Interviewer: A tryptophan in a loop marks the site on our target, a VRR-NUC domain-containing protein from Eubacterium.

The target sequence is: MLEKELEAKLRDAVKQQGGRAYKFTSPGNAGVPDRLVVFPEGKIGFIELKQPGKKPTKNQMLQMNRLTALGCRVYLLDSCARIPYVLEDTQSGLWPIYRWGLHGAL

The starting nanobody is: EVQLVESGGGLVQPGGSLRLSCVGSGRDFRNFIVGWYRQAPGQEPEFLARITAAGYTTYADSVKGRFTISRDLAKSTVYLQMDYLKPEDTAVYYCNAASGIFLEEAWGQGTQVTVSS

A model of the two together, with the target as the first chain:
């Protein structure tokens, strides 16, 4: 699946759930995540899109880790199958990762 | 891959205190969001507290003011200080470490806390 196809699927899913997807850039800060998704009540997530088998660059990993450390929701999205989980996690209030654990760990 | 080990549970009288520890291993543990949860028999797991790598904390209303989460990055350890314990706090306590970046999550094995006279 091409990255543009993944982006289109993400954008459509965000819209269907009442949100907006924006291209995110920060001049002078190479590697920030590609997309910002915004949902009602100010729920936001940063998303780095990658084709399956592609990895984030060093700068992309640095920026994603910085945002995560500040408490932002940040995701690497490399398949359409992960879109529902990422969007559900973005919209959760107190438990951004708890849902992943219920699906796998308990 | 991240692995977690909890410790510090035990039997304590009402009004007492315990400090739980969660030791994490793995290359990226310091960047994971770490949280504490508990589960009493026959009940759904309950979120208690969460801490980011930068030290930002979130607490459930049920424990705010009594429980304190903290993190020692040098020791790869997250703590839950539990004060003014009540019989209702009796449960198995689990730590959880998660990263949205990798869609990755780990749970510890759990540590029993029993509050009884």
């Amino acid at each position: 699946m091409l990255e543009k196809e993944l982006e289109a699927k993400l954008r459509d899913a965000v819209k269907q759930q009442g949100g907006r997807a924006y291209k995110f850039t920060s001049p002078g800060n190479a590697g920030v995540p590609d997309r910002l998704v915004v949902f009602p009540e100010g729920k936001i997530g940063f998303i780095e899109l990658k084709q399956p088998g592609k990895k984030p660059t060093k700068n992309q990993m640095l920026q994603m880790n910085r945002l995560t450390a500040l408490g932002c929701r940040v995701y690497l999205l490399d398949s359409c199958a992960r879109i529902p989980y990422v969007l559900e996690d973005t919209q959760s209030g107190l438990w951004p990762i708890y849902r992943w654990g219920l699906h796998g760990a308990l | 891959e991240v692995q977690l080990v909890e410790s510090g549970g035990g039997l304590v009288q009402p009004g007492g205190s315990l400090r739980l520890s969660c030791v994490g291993s793995g290359r990226d543990f310091r960047n994971f969001i770490v949280g504490w949860y508990r589960q009493a028999p026959g009940q759904e797991p309950e979120f208690l507290a969460r801490i980011t790598a930068a030290g930002y904390t979130t607490y459930a209303d049920s424990v705010k003011g009594r429980f304190t989460i903290s993190r020692d990055l040098a020791k790869s350890t997250v703590y839950l200080q539990m004060d003014y314990l009540k019989p209702e706090d009796t449960a198995v306590y689990y730590c959880n470490a998660a990263s949205g970046i990798f869609l990755e999550e780990a749970w510890g094995q759990g540590t029993q806390v029993t509050v009884s006279s």

What kind of evidence do we have?

Designer: Every structure and binding effect here is computed rather than measured. Mutations always belong to the binder, and numbering runs sequentially along each chain, without an antibody scheme.

Interviewer: What do Ile101Arg and Glu105Gln do in CDR3?

Designer: Predicted binding is reduced, so the start remains the running best. Neither design docks reliably, leaving no contacts to explain why.

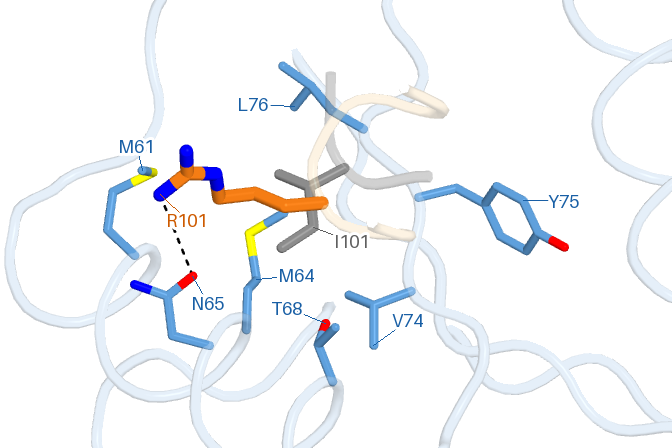
Ile101Arg, with the old side chain gray, the new orange, and target Met64, Val74 and Leu76 blue. In every panel, a dashed line is a polar contact in that particular model; the description keeps to bonds found in a majority of the models.

Interviewer: And Ser99Arg, Phe102Leu and Leu103Val, in the same loop?

Designer: That variant comes out behind in the prediction. Its placement is also too uncertain to interpret.

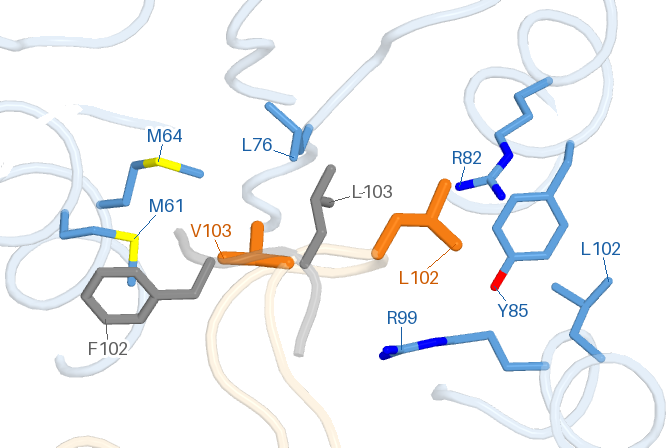
Leu103Val and Phe102Leu near target Met61, Leu76 and Arg82, with the old binder overlaid on the new pose.

Interviewer: What about Ile33Val in CDR1 with Ser99Asn?

Designer: Predicted binding is improved, and both carry forward. The binder now has a credible placement, with Val33 grazing target Thr68 and Asn99 grazing target Ile97. Such light contacts hardly explain the gain.

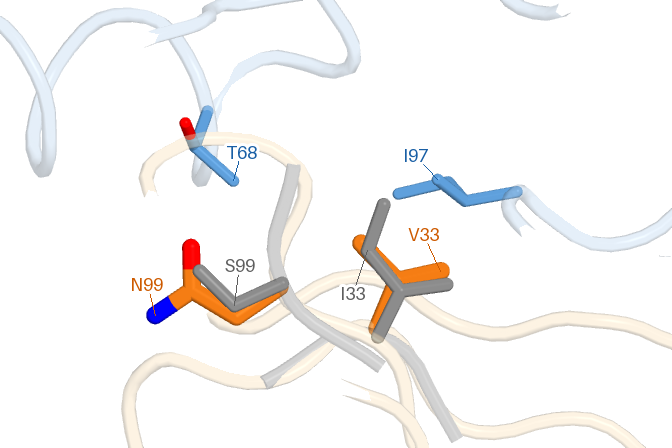
Ser99Asn and Ile33Val with target Thr68 and Ile97.

Interviewer: Leu103Phe with Glu105Asp?

Designer: Predicted binding is essentially unchanged, so neither is kept. The ring retains leucine's contacts with target Tyr75, Arg82 and Val86 and adds Leu76 and Trp100, but a backbone hydrogen bond to Tyr98 disappears. The aspartate leaves target Tyr98 for Arg99 and the Trp100 backbone. Gains and losses may cancel.

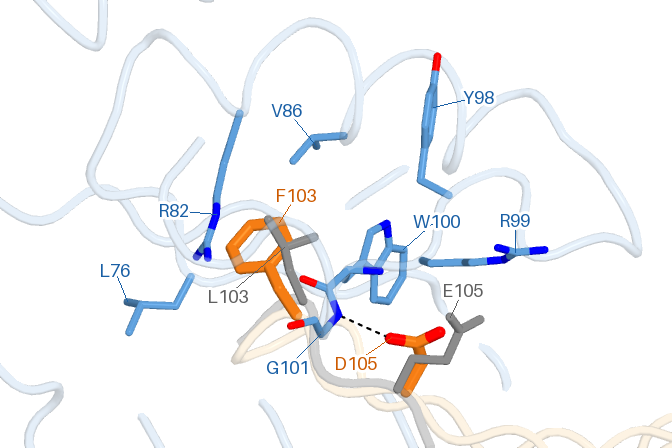
Leu103Phe and Glu105Asp with target Arg82, Tyr98 and Trp100.

Interviewer: And Leu103Phe with Ala53Ser in CDR2?

Designer: Predicted affinity is higher, making this the running best. The phenylalanine lies against target Tyr75, Leu76, Arg82, Tyr85 and Val86, a largely hydrophobic patch that plausibly suits a ring. The serine eases off target Ala69, while binder Phe47 meets target Trp95. Neither mutation earns sole credit.

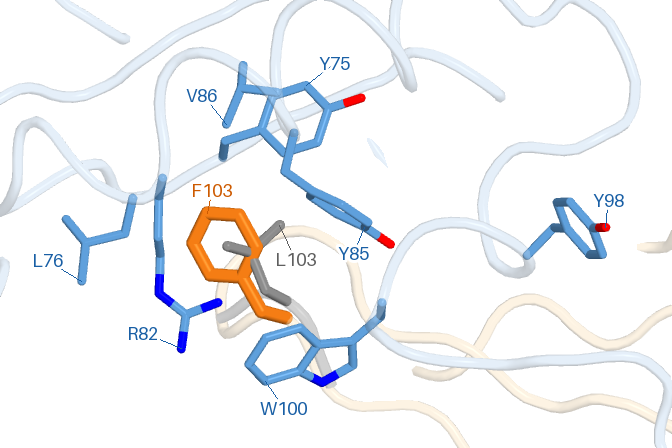
Leu103Phe among target Tyr75, Arg82, Tyr85 and Val86.

Interviewer: How do Thr52Ile in CDR2 and Phe103Tyr fare?

Designer: Predicted binding is weaker. Tyrosine keeps the ring's contacts and hydrogen-bonds to the target's Leu76 backbone. Isoleucine, however, cannot make threonine's hydrogen bond to the target's Ala69 backbone, and rests on Leu70 and Gly71 as the binder shifts. That loss may outweigh the gain.

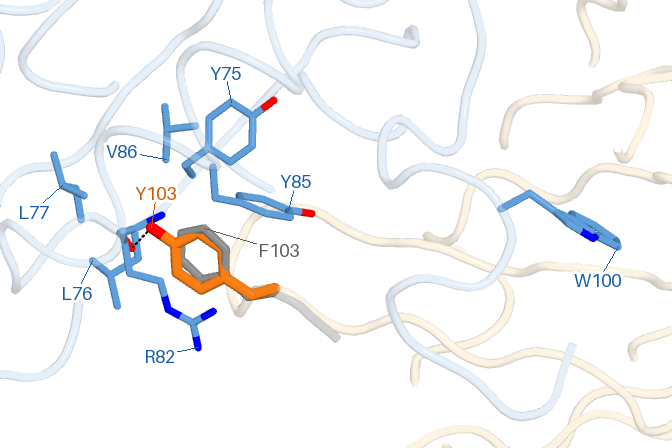
Phe103Tyr with target Tyr75, Leu76 and Tyr85.

Interviewer: Ser53Met with Glu104Tyr in CDR3?

Designer: The pair is predicted to diminish binding. Methionine adds packing against target Thr68 and Ala69, and tyrosine brushes Tyr98, where glutamate had no lasting partner. But binder Phe102 loses target Met61 and Leu76, and the backbone bond to Leu76 passes from binder Ile101 to Gly100, suggesting a disturbed loop.

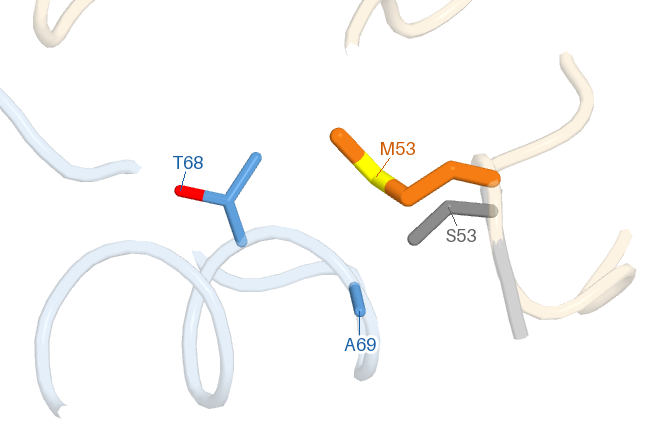
Ser53Met beside target Thr68 and Ala69.

Interviewer: What about Thr58Lys in CDR2, with Asn96His and Gly100Thr in CDR3?

Designer: They come out ahead in the prediction, and all are kept. Where glycine only skimmed the target's strand, threonine hydrogen-bonds to the Val74 backbone and leans on Tyr75. Histidine reaches target Pro96, lysine gives up a faint contact with target Leu94, and binder Arg50 no longer sits near the like-charged target Arg73. Several of these changes could contribute.

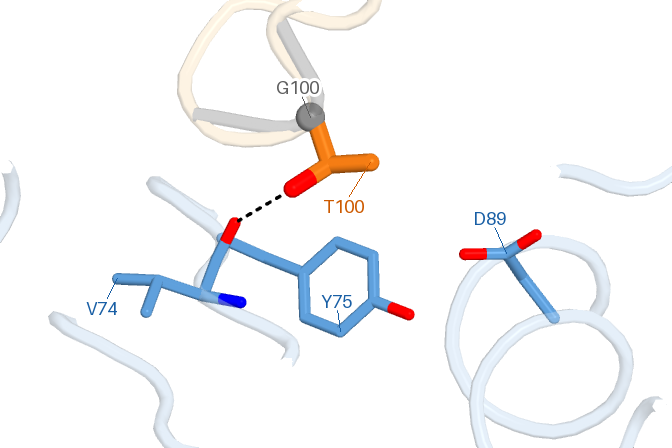
Gly100Thr with target Val74, Tyr75 and Asp89.

Interviewer: Thr100Pro and Phe103Leu?

Designer: Predicted affinity is much lower. Proline still touches target Tyr75 but has no hydroxyl for the Val74 backbone, and leucine keeps only target Arg82 from the ring's patch. Both losses probably matter.

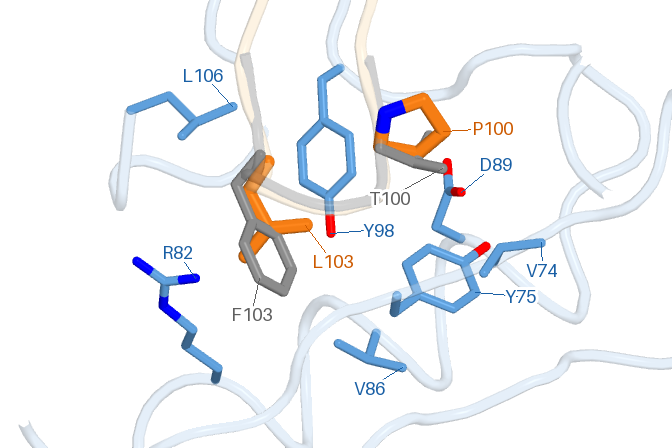
Phe103Leu and Thr100Pro with target Val74, Tyr75 and Arg82.

Interviewer: Ser53Ile, Phe102Val and Phe103Met together?

Designer: Predicted binding is far weaker, with no dependable placement. In the running best, binder Phe102 covers target Met61 and Leu76, and binder Phe103 fills its own patch, so removing both rings may cost too much packing.

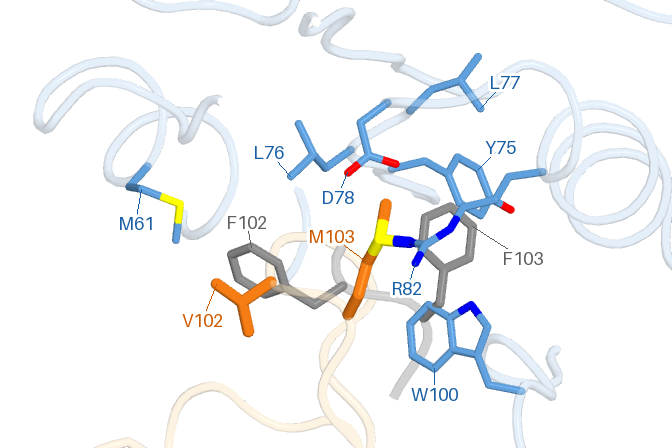
Phe103Met and Phe102Val with target Met61, Leu76 and Arg82.

Interviewer: What happens with Arg50Lys in CDR2 and Phe102Pro?

Designer: The variant falls far behind in the prediction, and its docking is uncertain. The arginine only grazed target Gly71, whereas proline removes a packed ring and constrains the backbone. Proline is the likelier cause, though it isn't isolated.

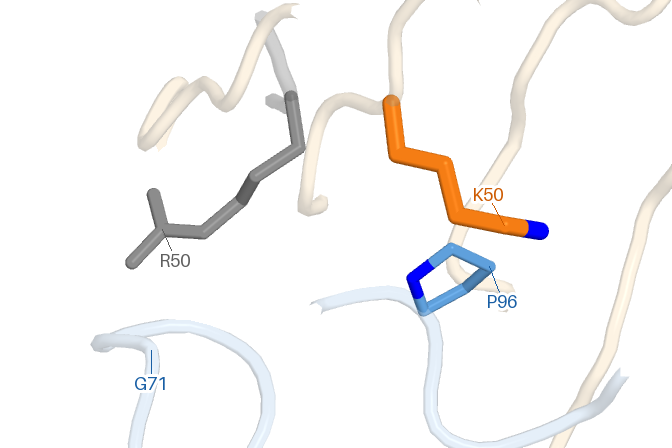
Arg50Lys with target Gly71 and Pro96.

Interviewer: Thr100Ile with Phe103Asn?

Designer: Predicted binding is sharply reduced, and the binder shifts. Isoleucine touches target Arg73 and Tyr75 but forfeits the Val74 hydrogen bond. Asparagine contacts target Arg82 and Trp100, abandoning Tyr75, Tyr85 and Val86. Polarity seems mismatched at both positions.

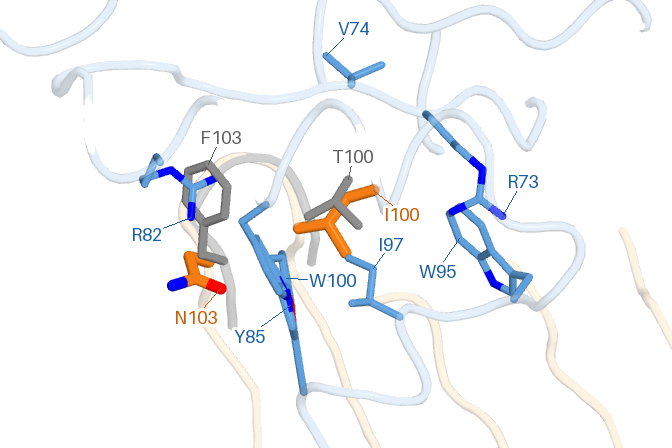
Phe103Asn and Thr100Ile with target Arg73, Val74 and Arg82.

Interviewer: And Tyr56Trp in CDR2 with Phe102Leu?

Designer: They are predicted to diminish binding greatly. Tryptophan sits on target Leu70 as tyrosine did, but leucine loses target Leu76 and scarcely reaches Met61. Binder Phe103 also loses target Tyr75 and Val86, so one ring may help position its neighbour.

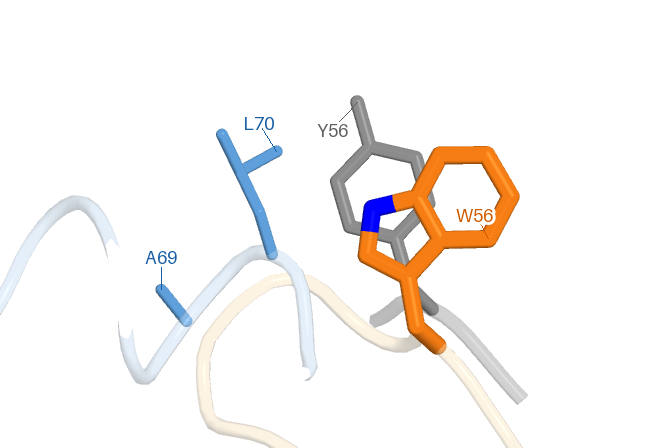
Tyr56Trp beside target Ala69 and Leu70.

Interviewer: Val33Pro and Ile101Phe?

Designer: Predicted affinity is far lower. Proline presses closer to target Thr68. Phenylalanine keeps target Met64 and Val74 and adds Met61 and Asn65, but isoleucine's backbone hydrogen bonds to target Val74 and Leu76 vanish. Binder Phe102 and Phe103 also lose packing. Extra bulk may pry the loop off the strand.

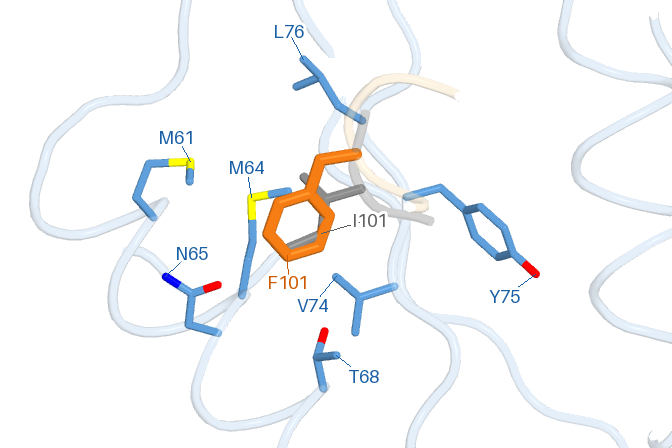
Ile101Phe among target Met61, Met64, Val74 and Leu76.

Interviewer: How about Tyr56Val with Glu105Asp?

Designer: This pair is predicted to boost binding and joins the running best. Valine still contacts target Leu70, so a ring seems unnecessary there, while the shorter acid touches target Tyr98 more lightly. These contacts don't explain the improvement.

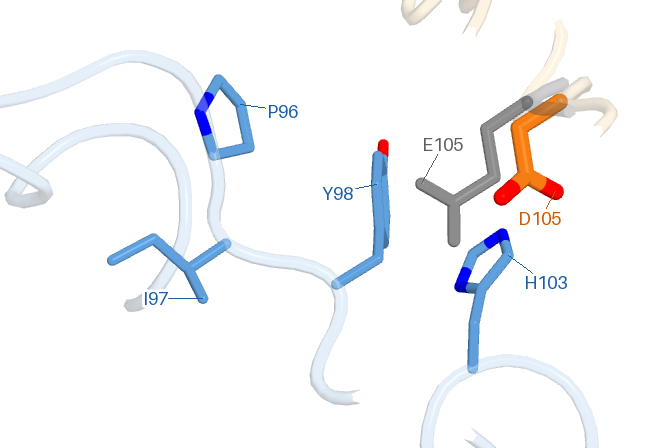
Glu105Asp with target Pro96, Ile97 and Tyr98.

Interviewer: Ile101Met and Phe103Arg?

Designer: Predicted binding is much weaker, and no trustworthy placement remains. Arginine would bring positive charge into the ring's hydrophobic patch beside target Arg82, and flexible methionine may support the backbone pairing less well than isoleucine.

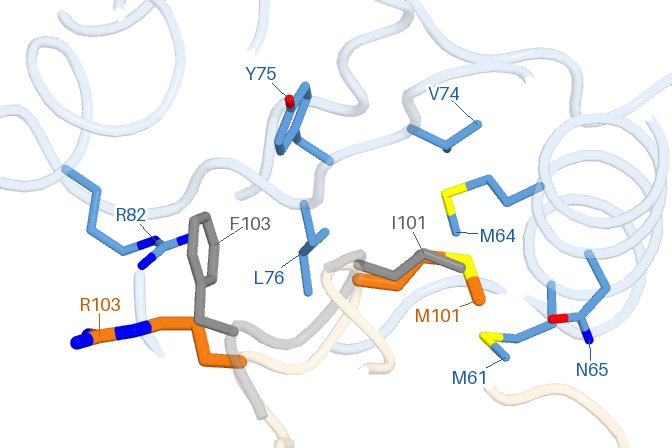
Ile101Met and Phe103Arg with target Met64, Tyr75 and Arg82.

Interviewer: Thr100Gln with Ile101Leu?

Designer: That variant comes out far behind in the prediction. Glutamine preserves the hydrogen bond to target Val74 and reaches Trp95. Leucine still contacts target Met64 and Val74, but loses the backbone pairing with Val74 and Leu76, and binder Trp107 leaves target Trp100. Isoleucine's branching near the backbone may favor the extended shape that pairing needs.

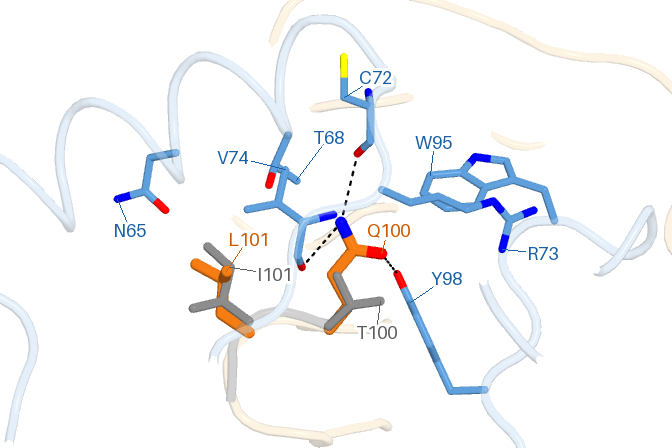
Ile101Leu and Thr100Gln with target Arg73, Val74 and Trp95.

Interviewer: Which design is best overall?

Designer: The one carrying Ile33Val, Ala53Ser, Tyr56Val, Thr58Lys, Asn96His, Ser99Asn, Gly100Thr, Leu103Phe and Glu105Asp. Its predicted binding is far stronger than the start's, with a confidently modelled interface.

Its sequence is: EVQLVESGGGLVQPGGSLRLSCVGSGRDFRNFVVGWYRQAPGQEPEFLARITSAGVTKYADSVKGRFTISRDLAKSTVYLQMDYLKPEDTAVYYCHAANTIFFEDAWGQGTQVTVSS

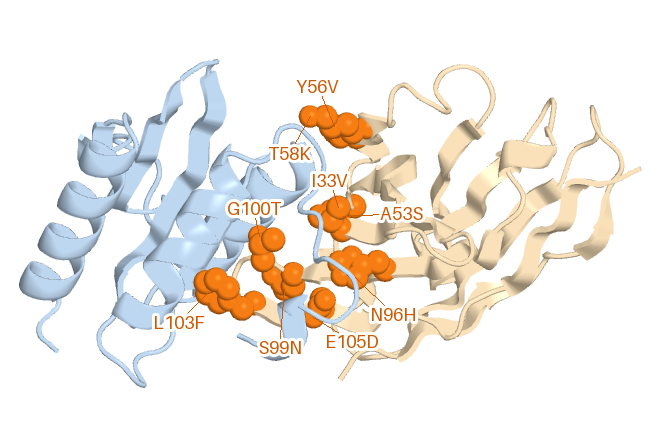
The final complex, with the target pale blue, the binder pale orange and mutated side chains as orange spheres.

Interviewer: So what does this target want from a binder?

Designer: The predictions favor a CDR3 lying along the target's strand. That means a hydrogen-bonding threonine at binder position 100, and isoleucine at 101, packing against target Met64 while pairing backbones with Val74 and Leu76. They favor phenylalanine at binder position 102, on target Met61, and at 103, against target Tyr75, Arg82, Tyr85 and Val86.

Around that core, binder Val33, Phe47 and Arg50 surround the target's loop tryptophan, Trp95. Binder Thr52 and Tyr37 hydrogen-bond to the target backbone at Ala69 and Pro96, a small hydrophobic residue at binder position 56 suffices for target Leu70, and binder Trp107 meets target Trp100.

Because the mutations come in groups, individual preferences remain inferences. Still, the predictions favor keeping the hydrogen bonds at binder positions 52 and 100, and avoiding replacements for isoleucine at 101 or nonaromatic side chains at 102 and 103.